Side-chain replacements in a minibinder against the antirestriction protein ArdA

Target, ArdA from Bacillota: MEECSVLIETTKSAEDKTSRWFDLPIDYELFRDLLGVEADSNDYQITDMKLPFAGDIVRTTSVRRLNKLYFAYTDLSPEVQQAYKELIPYCGGVEDLLQKSEEFLFYPECHNIMDVARYRLEHNIEFSALSEKGKKYFNLEAYAHELEEKGRYALCNNGMFKL

Starting minibinder, 90 residues: GKEELAELFQKMRRTSARAAEAAQEASKAAGSEEALEDLRRFLQQVSAVVAKRTRIVLETEGLDLDDALEKFQYEVVLLLKAFQKLMRAR

This is the structural model for those sequences.
Amino acid sequence: MEECSVLIETTKSAEDKTSRWFDLPIDYELFRDLLGVEADSNDYQITDMKLPFAGDIVRTTSVRRLNKLYFAYTDLSPEVQQAYKELIPYCGGVEDLLQKSEEFLFYPECHNIMDVARYRLEHNIEFSALSEKGKKYFNLEAYAHELEEKGRYALCNNGMFKL
Amino acid sequence: GKEELAELFQKMRRTSARAAEAAQEASKAAGSEEALEDLRRFLQQVSAVVAKRTRIVLETEGLDLDDALEKFQYEVVLLLKAFQKLMRAR
Repeated sequence: MEECSVLIETTKSAEDKTSRWFDLPIDYELFRDLLGVEADSNDYQITDMKLPFAGDIVRTTSVRRLNKLYFAYTDLSPEVQQAYKELIPYCGGVEDLLQKSEEFLFYPECHNIMDVARYRLEHNIEFSALSEKGKKYFNLEAYAHELEEKGRYALCNNGMFKL
Repeated sequence: GKEELAELFQKMRRTSARAAEAAQEASKAAGSEEALEDLRRFLQQVSAVVAKRTRIVLETEGLDLDDALEKFQYEVVLLLKAFQKLMRAR
């Protein structure tokens, strides 16, 4: 399901030009054996890709760098991976997203700040101590307004994240 | 330094946890008793990689910590991909 691949071609003469698709992560020995160039050389370029973190990749990105980006992506939580396209614009790349997402809070299937407020009331021990009457008359709109005022929230396909 | 080493072990733990999560999801999707036994074996394999790579890190002077993390992640991810392929076949 989470298959990531790149098309890499050699930059040698046209007579020796070779290109191949590689699944990530790339094995350095296999790379050399198939393309005839070293992974730590400048003798190849990335010409196509099937992966979510294309924004972190340029034509001269090294094989080692590709593997590092792939490992950062696979280290993302499932909910962040699912929302990758919507979260990545807030970050400088997949590695930055990985670091920042350690502080994210995820509110599954919430569509607005009122849903987030409701979710927090349901899962917060402090609010669980309120009587049913206290919960019924709680000013949810004021609470939601404060949440939105004090934090940044992103609406994603799987819910909302507090950034 | 001591902080760099602690950071390395934290990142190794993160990769291990994510691999275990993904393996559990694949095992659940397969839904057989065989898949549960294979999951147990997979977790033992990841544990063995953790033990091996931790020993290398602690016993090697002047080790490039970025390289050490890369090698660890490579081994764990390959184990996971093989396990996921096995689960799809079940």

The site on ArdA has a largely nonpolar centre, formed by Pro25, Tyr70 and Phe71, with charged residues on either side. Binder helix 3 covers the centre with Gln73, Tyr74, Val77 and Leu78, while its Glu70 and Lys81 make polar contacts. Binder helix 1 meets the acidic side, around target Asp75, through Arg14, Thr15 and Arg18.

Every structure and binding outcome described here is computed, not measured. Each design carries one replacement and is compared with the reference, the best design up to that point.

V77I, in helix 3, is predicted to be strongly deleterious. The original valine rests against target Pro25, Tyr70 and Phe71, and with isoleucine the binder cannot be placed reliably. The space may be too tight for an extra carbon.

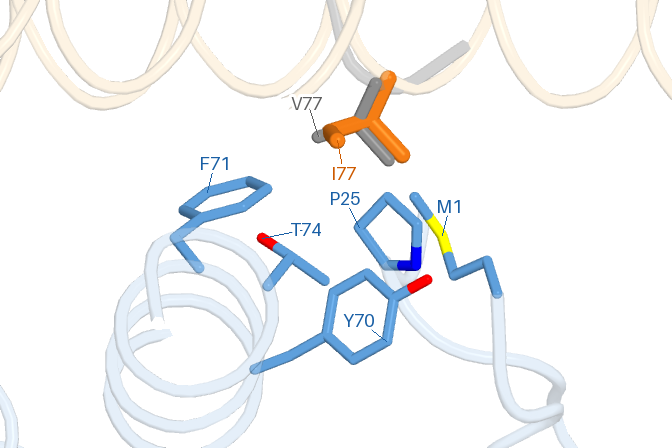
V77I, with the old side chain in gray, the new one in orange, and target residues including Pro25, Tyr70 and Phe71 in blue. Throughout, dashed lines are the polar contacts of just the one model drawn; the text goes by what most predictions agree on, which may be fewer bonds.

V77L is expected to reduce affinity sharply and also yields no dependable complex. Leucine is as large as isoleucine but branches farther from the backbone, so the shared result points to size as the likely problem.

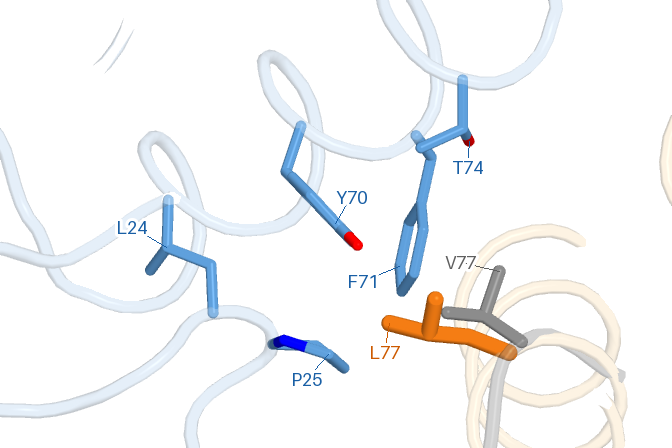
V77L laid onto the reference pose, near target Pro25, Tyr70 and Phe71.

For E70D, in helix 3, the prediction is a large loss of affinity. Binder Glu70 hydrogen-bonds to target Tyr28 and forms a salt bridge with target Arg64. Aspartate keeps the charge but may be too short to reach them, although the binding geometry is too uncertain to confirm this.

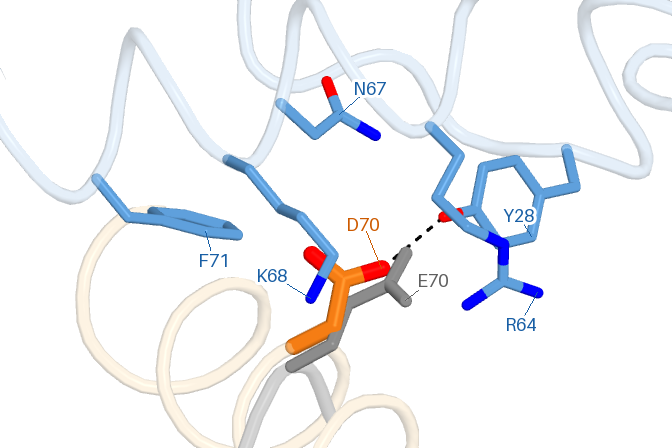
E70D beside target Tyr28, Arg64 and Asn67.

Q10R, in helix 1, is expected to enhance affinity greatly. Glutamine has no persistent partner on the target, whereas arginine forms a salt bridge with target Glu102. The longer, positive side chain appears to make fuller use of the acidic side of the site. This design becomes the reference.

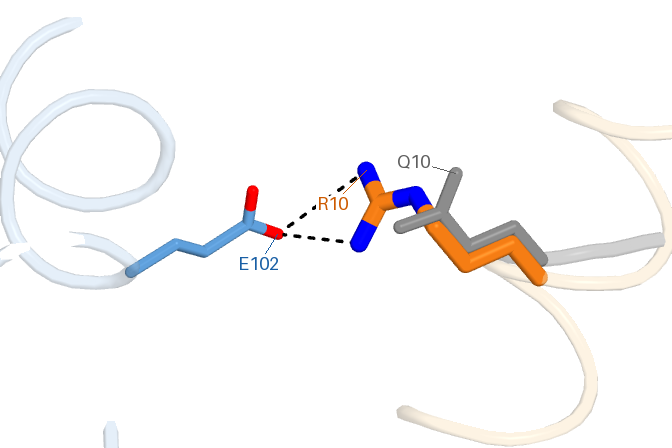
Q10R and target Glu102.

K81V, in helix 3, is predicted to be highly deleterious. Lysine donates a hydrogen bond to the backbone of target Leu24, while valine, short and without a side-chain donor, only grazes target Tyr70. Binder Leu78 also loses contact with target Pro25, suggesting that the lysine helps hold the helix against this loop.

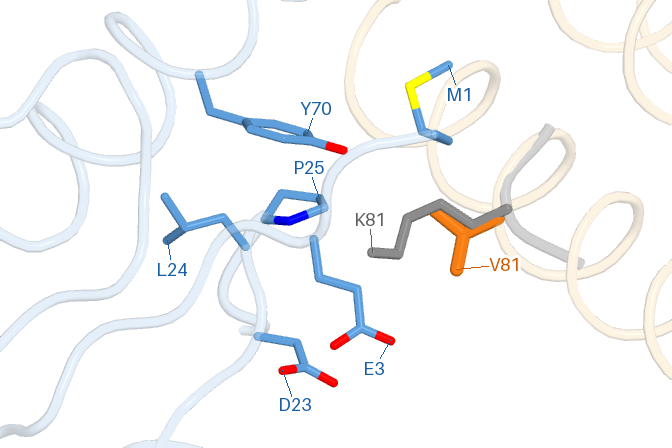
K81V near target Leu24, Pro25 and Tyr70.

R14K, in helix 1, is expected to reduce affinity. Arginine lies against target Asp75 and Leu98 and forms salt bridges with Asp75 and Glu102. Lysine touches both acids but pairs only with Glu102 and no longer meets Leu98. Its compact amino group probably cannot span the acids as the broad guanidinium group does.

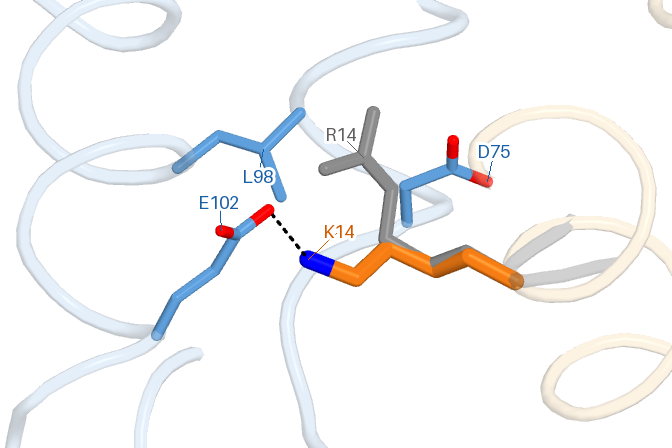
R14K with target Asp75, Leu98 and Glu102.

A large drop in affinity is predicted for R14Y. Tyrosine preserves the packing against target Asp75 and Leu98 and hydrogen-bonds to the Asp75 backbone, but the salt bridges are gone. Bulk and a neutral hydrogen bond seem a poor substitute for positive charge here.

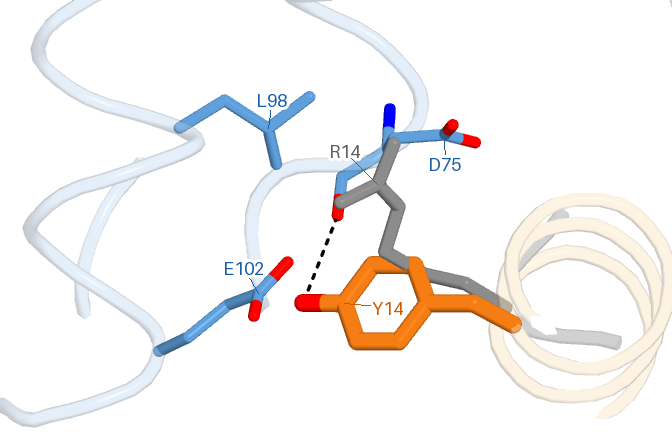
R14Y with target Asp75, Leu98 and Glu102.

T15K, also in helix 1, is predicted to be strongly deleterious. The threonine's hydrogen bond to target Asp75 becomes a salt bridge, an exchange that does not explain the result. One possibility is that another long cation is hard to accommodate beside binder Arg14 and Arg18.

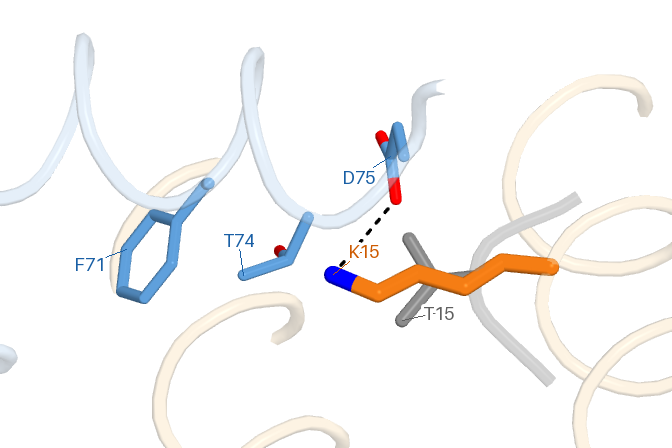
T15K near target Phe71, Thr74 and Asp75.

With R10A, affinity is expected to fall. Alanine gives up the salt bridge to target Glu102 and makes no lasting contact in its place, which supports the inference that this charge pair underlies the benefit of binder Arg10.

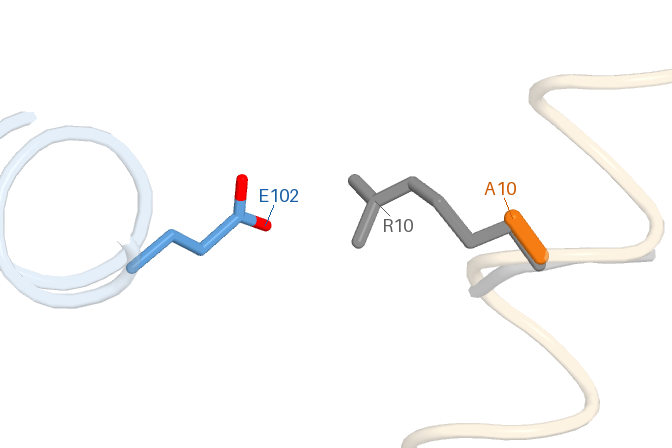
R10A and target Glu102.

Y74N, in helix 3, is expected to reduce affinity substantially. The tyrosine ring lies against target Pro25, Asp27 and Phe71, whereas asparagine only brushes Pro25 and Phe71. Binder Leu78 also parts from target Pro25. A small polar side chain apparently leaves this surface poorly covered.

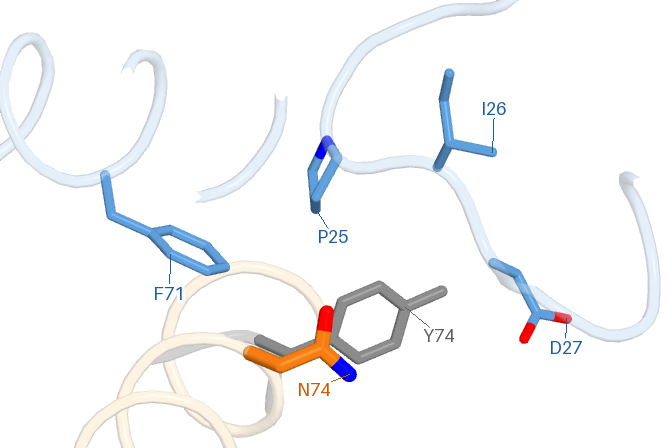
Y74N among target Pro25, Ile26, Asp27 and Phe71.

R14S is predicted to be severely deleterious, and no reliable binding mode emerges. Serine has neither the charge nor the reach with which arginine engages target Asp75, Leu98 and Glu102, a likely reason for the loss.

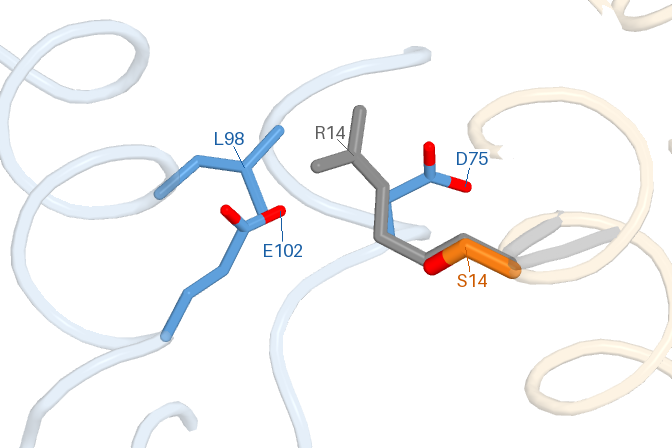
R14S laid onto the reference pose, with target Asp75, Leu98 and Glu102.

Y74V brings a steep decline in predicted affinity. Of the tyrosine's partners, valine keeps only target Phe71. Elsewhere, binder Arg18 gains a salt bridge to target Asp75, and binder Glu70 now touches and hydrogen-bonds to target Asn67. However, binder Arg10 and Arg14 lose their salt bridges to target Glu102, and Arg14 leaves target Leu98. Removing the ring may therefore shift how the whole binder sits.

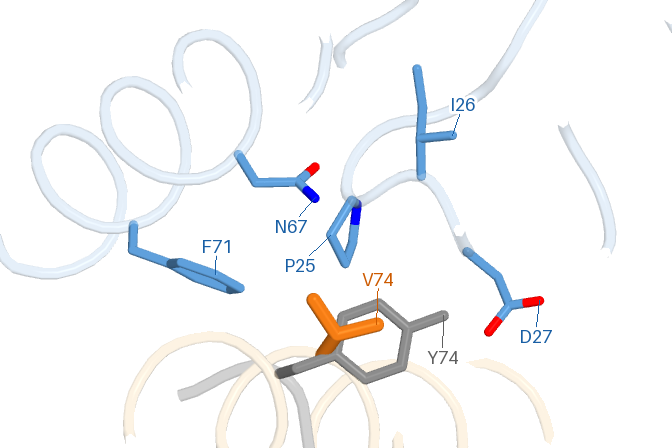
Y74V among target Pro25, Asp27, Asn67 and Phe71.

D66F, in helix 3, is expected to reduce affinity greatly. The aspartate makes only glancing contact with target Arg64 and Lys68, yet with phenylalanine the complex is no longer modelled reliably. Such light contacts do not account for the effect, though an acid plausibly suits these basic neighbours better than a nonpolar ring.

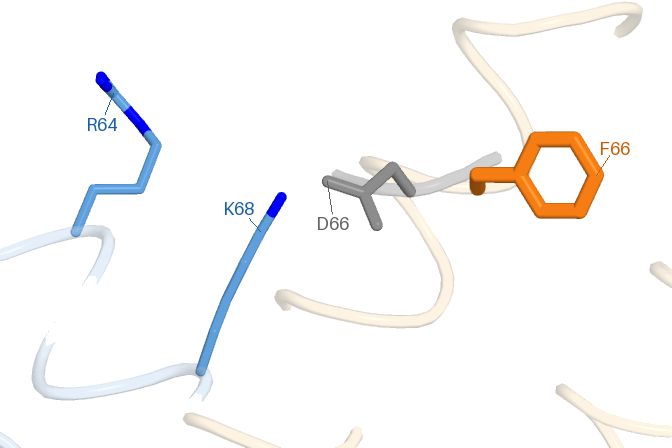
D66F beside target Arg64 and Lys68.

Y74F is predicted to be beneficial. Phenylalanine retains the contacts with target Pro25, Asp27 and Phe71 and adds Ile26 and Asn67, while binder Glu70 gains packing against target Tyr28. Without the hydroxyl, the ring seems to settle more closely against the target loop. This design, carrying Q10R and Y74F, becomes the reference.

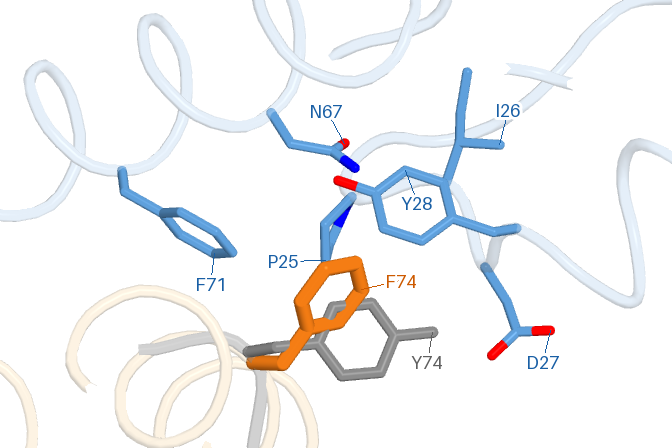
Y74F among target Pro25, Ile26, Asp27, Asn67 and Phe71.

E70Y is expected to enhance affinity. The glutamate's contacts with target Tyr28 and its salt bridge to target Arg64 give way to a ring that lies against target Arg64, Asn67, Lys68 and Phe71, with a hydrogen bond to Asn67. Binder Asp66 now forms salt bridges with target Arg64 and Lys68, and binder Asp67 with Arg64, although binder Phe74 loses touch with target Asn67. Unlike the short aspartate tried here, tyrosine offers a broad packing surface, and neighbouring acids appear to take over the charge pairing. The replacement is kept.

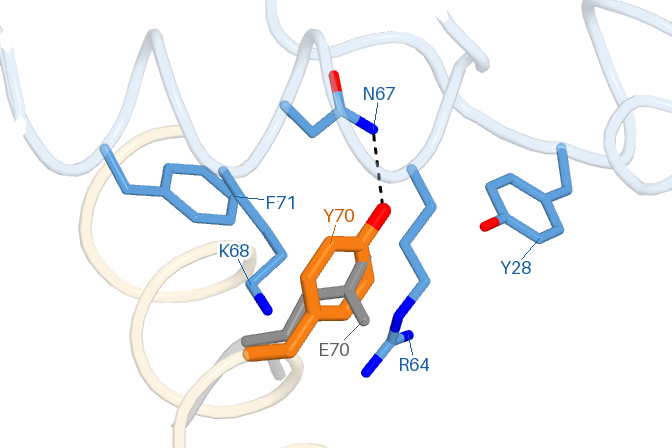
E70Y with target Tyr28, Arg64, Asn67, Lys68 and Phe71.

The best design overall combines Q10R, E70Y and Y74F. Its interface is modelled with confidence, and it is predicted to be a large improvement on the starting minibinder.

Final sequence: GKEELAELFRKMRRTSARAAEAAQEASKAAGSEEALEDLRRFLQQVSAVVAKRTRIVLETEGLDLDDALYKFQFEVVLLLKAFQKLMRAR

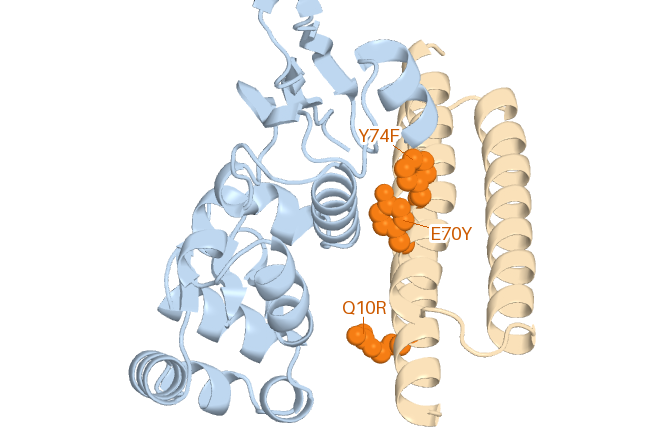
The whole final complex, with the target in pale blue, the binder in pale orange, and binder Arg10, Tyr70 and Phe74 as orange spheres.

On helix 1, the predictions favor arginine at binder positions 10 and 14, the first paired with target Glu102 and the second with both Asp75 and Glu102. Binder Thr15 and Arg18 add hydrogen bonds to target Asp75, though no alternative to Arg18 is tested. On helix 3, they favor a compact valine at 77 and a phenylalanine at 74 against target Pro25 and Phe71, and a lysine at 81 that can reach the backbone of target Leu24. Near target Arg64 and Lys68, the preferred arrangement is a tyrosine at binder position 70, accompanied by the aspartates at 66 and 67.

The changes predicted to be deleterious, and so best avoided in the binder, are larger aliphatic side chains at 77, small ones at 10, 70, 74 or 81, phenylalanine at 66, and lysine, tyrosine or serine at 14. Complementary charge alone does not appear sufficient: lysine at 15 forms a salt bridge and is still expected to reduce affinity greatly, so each charged side chain probably also needs the right length and shape for its position.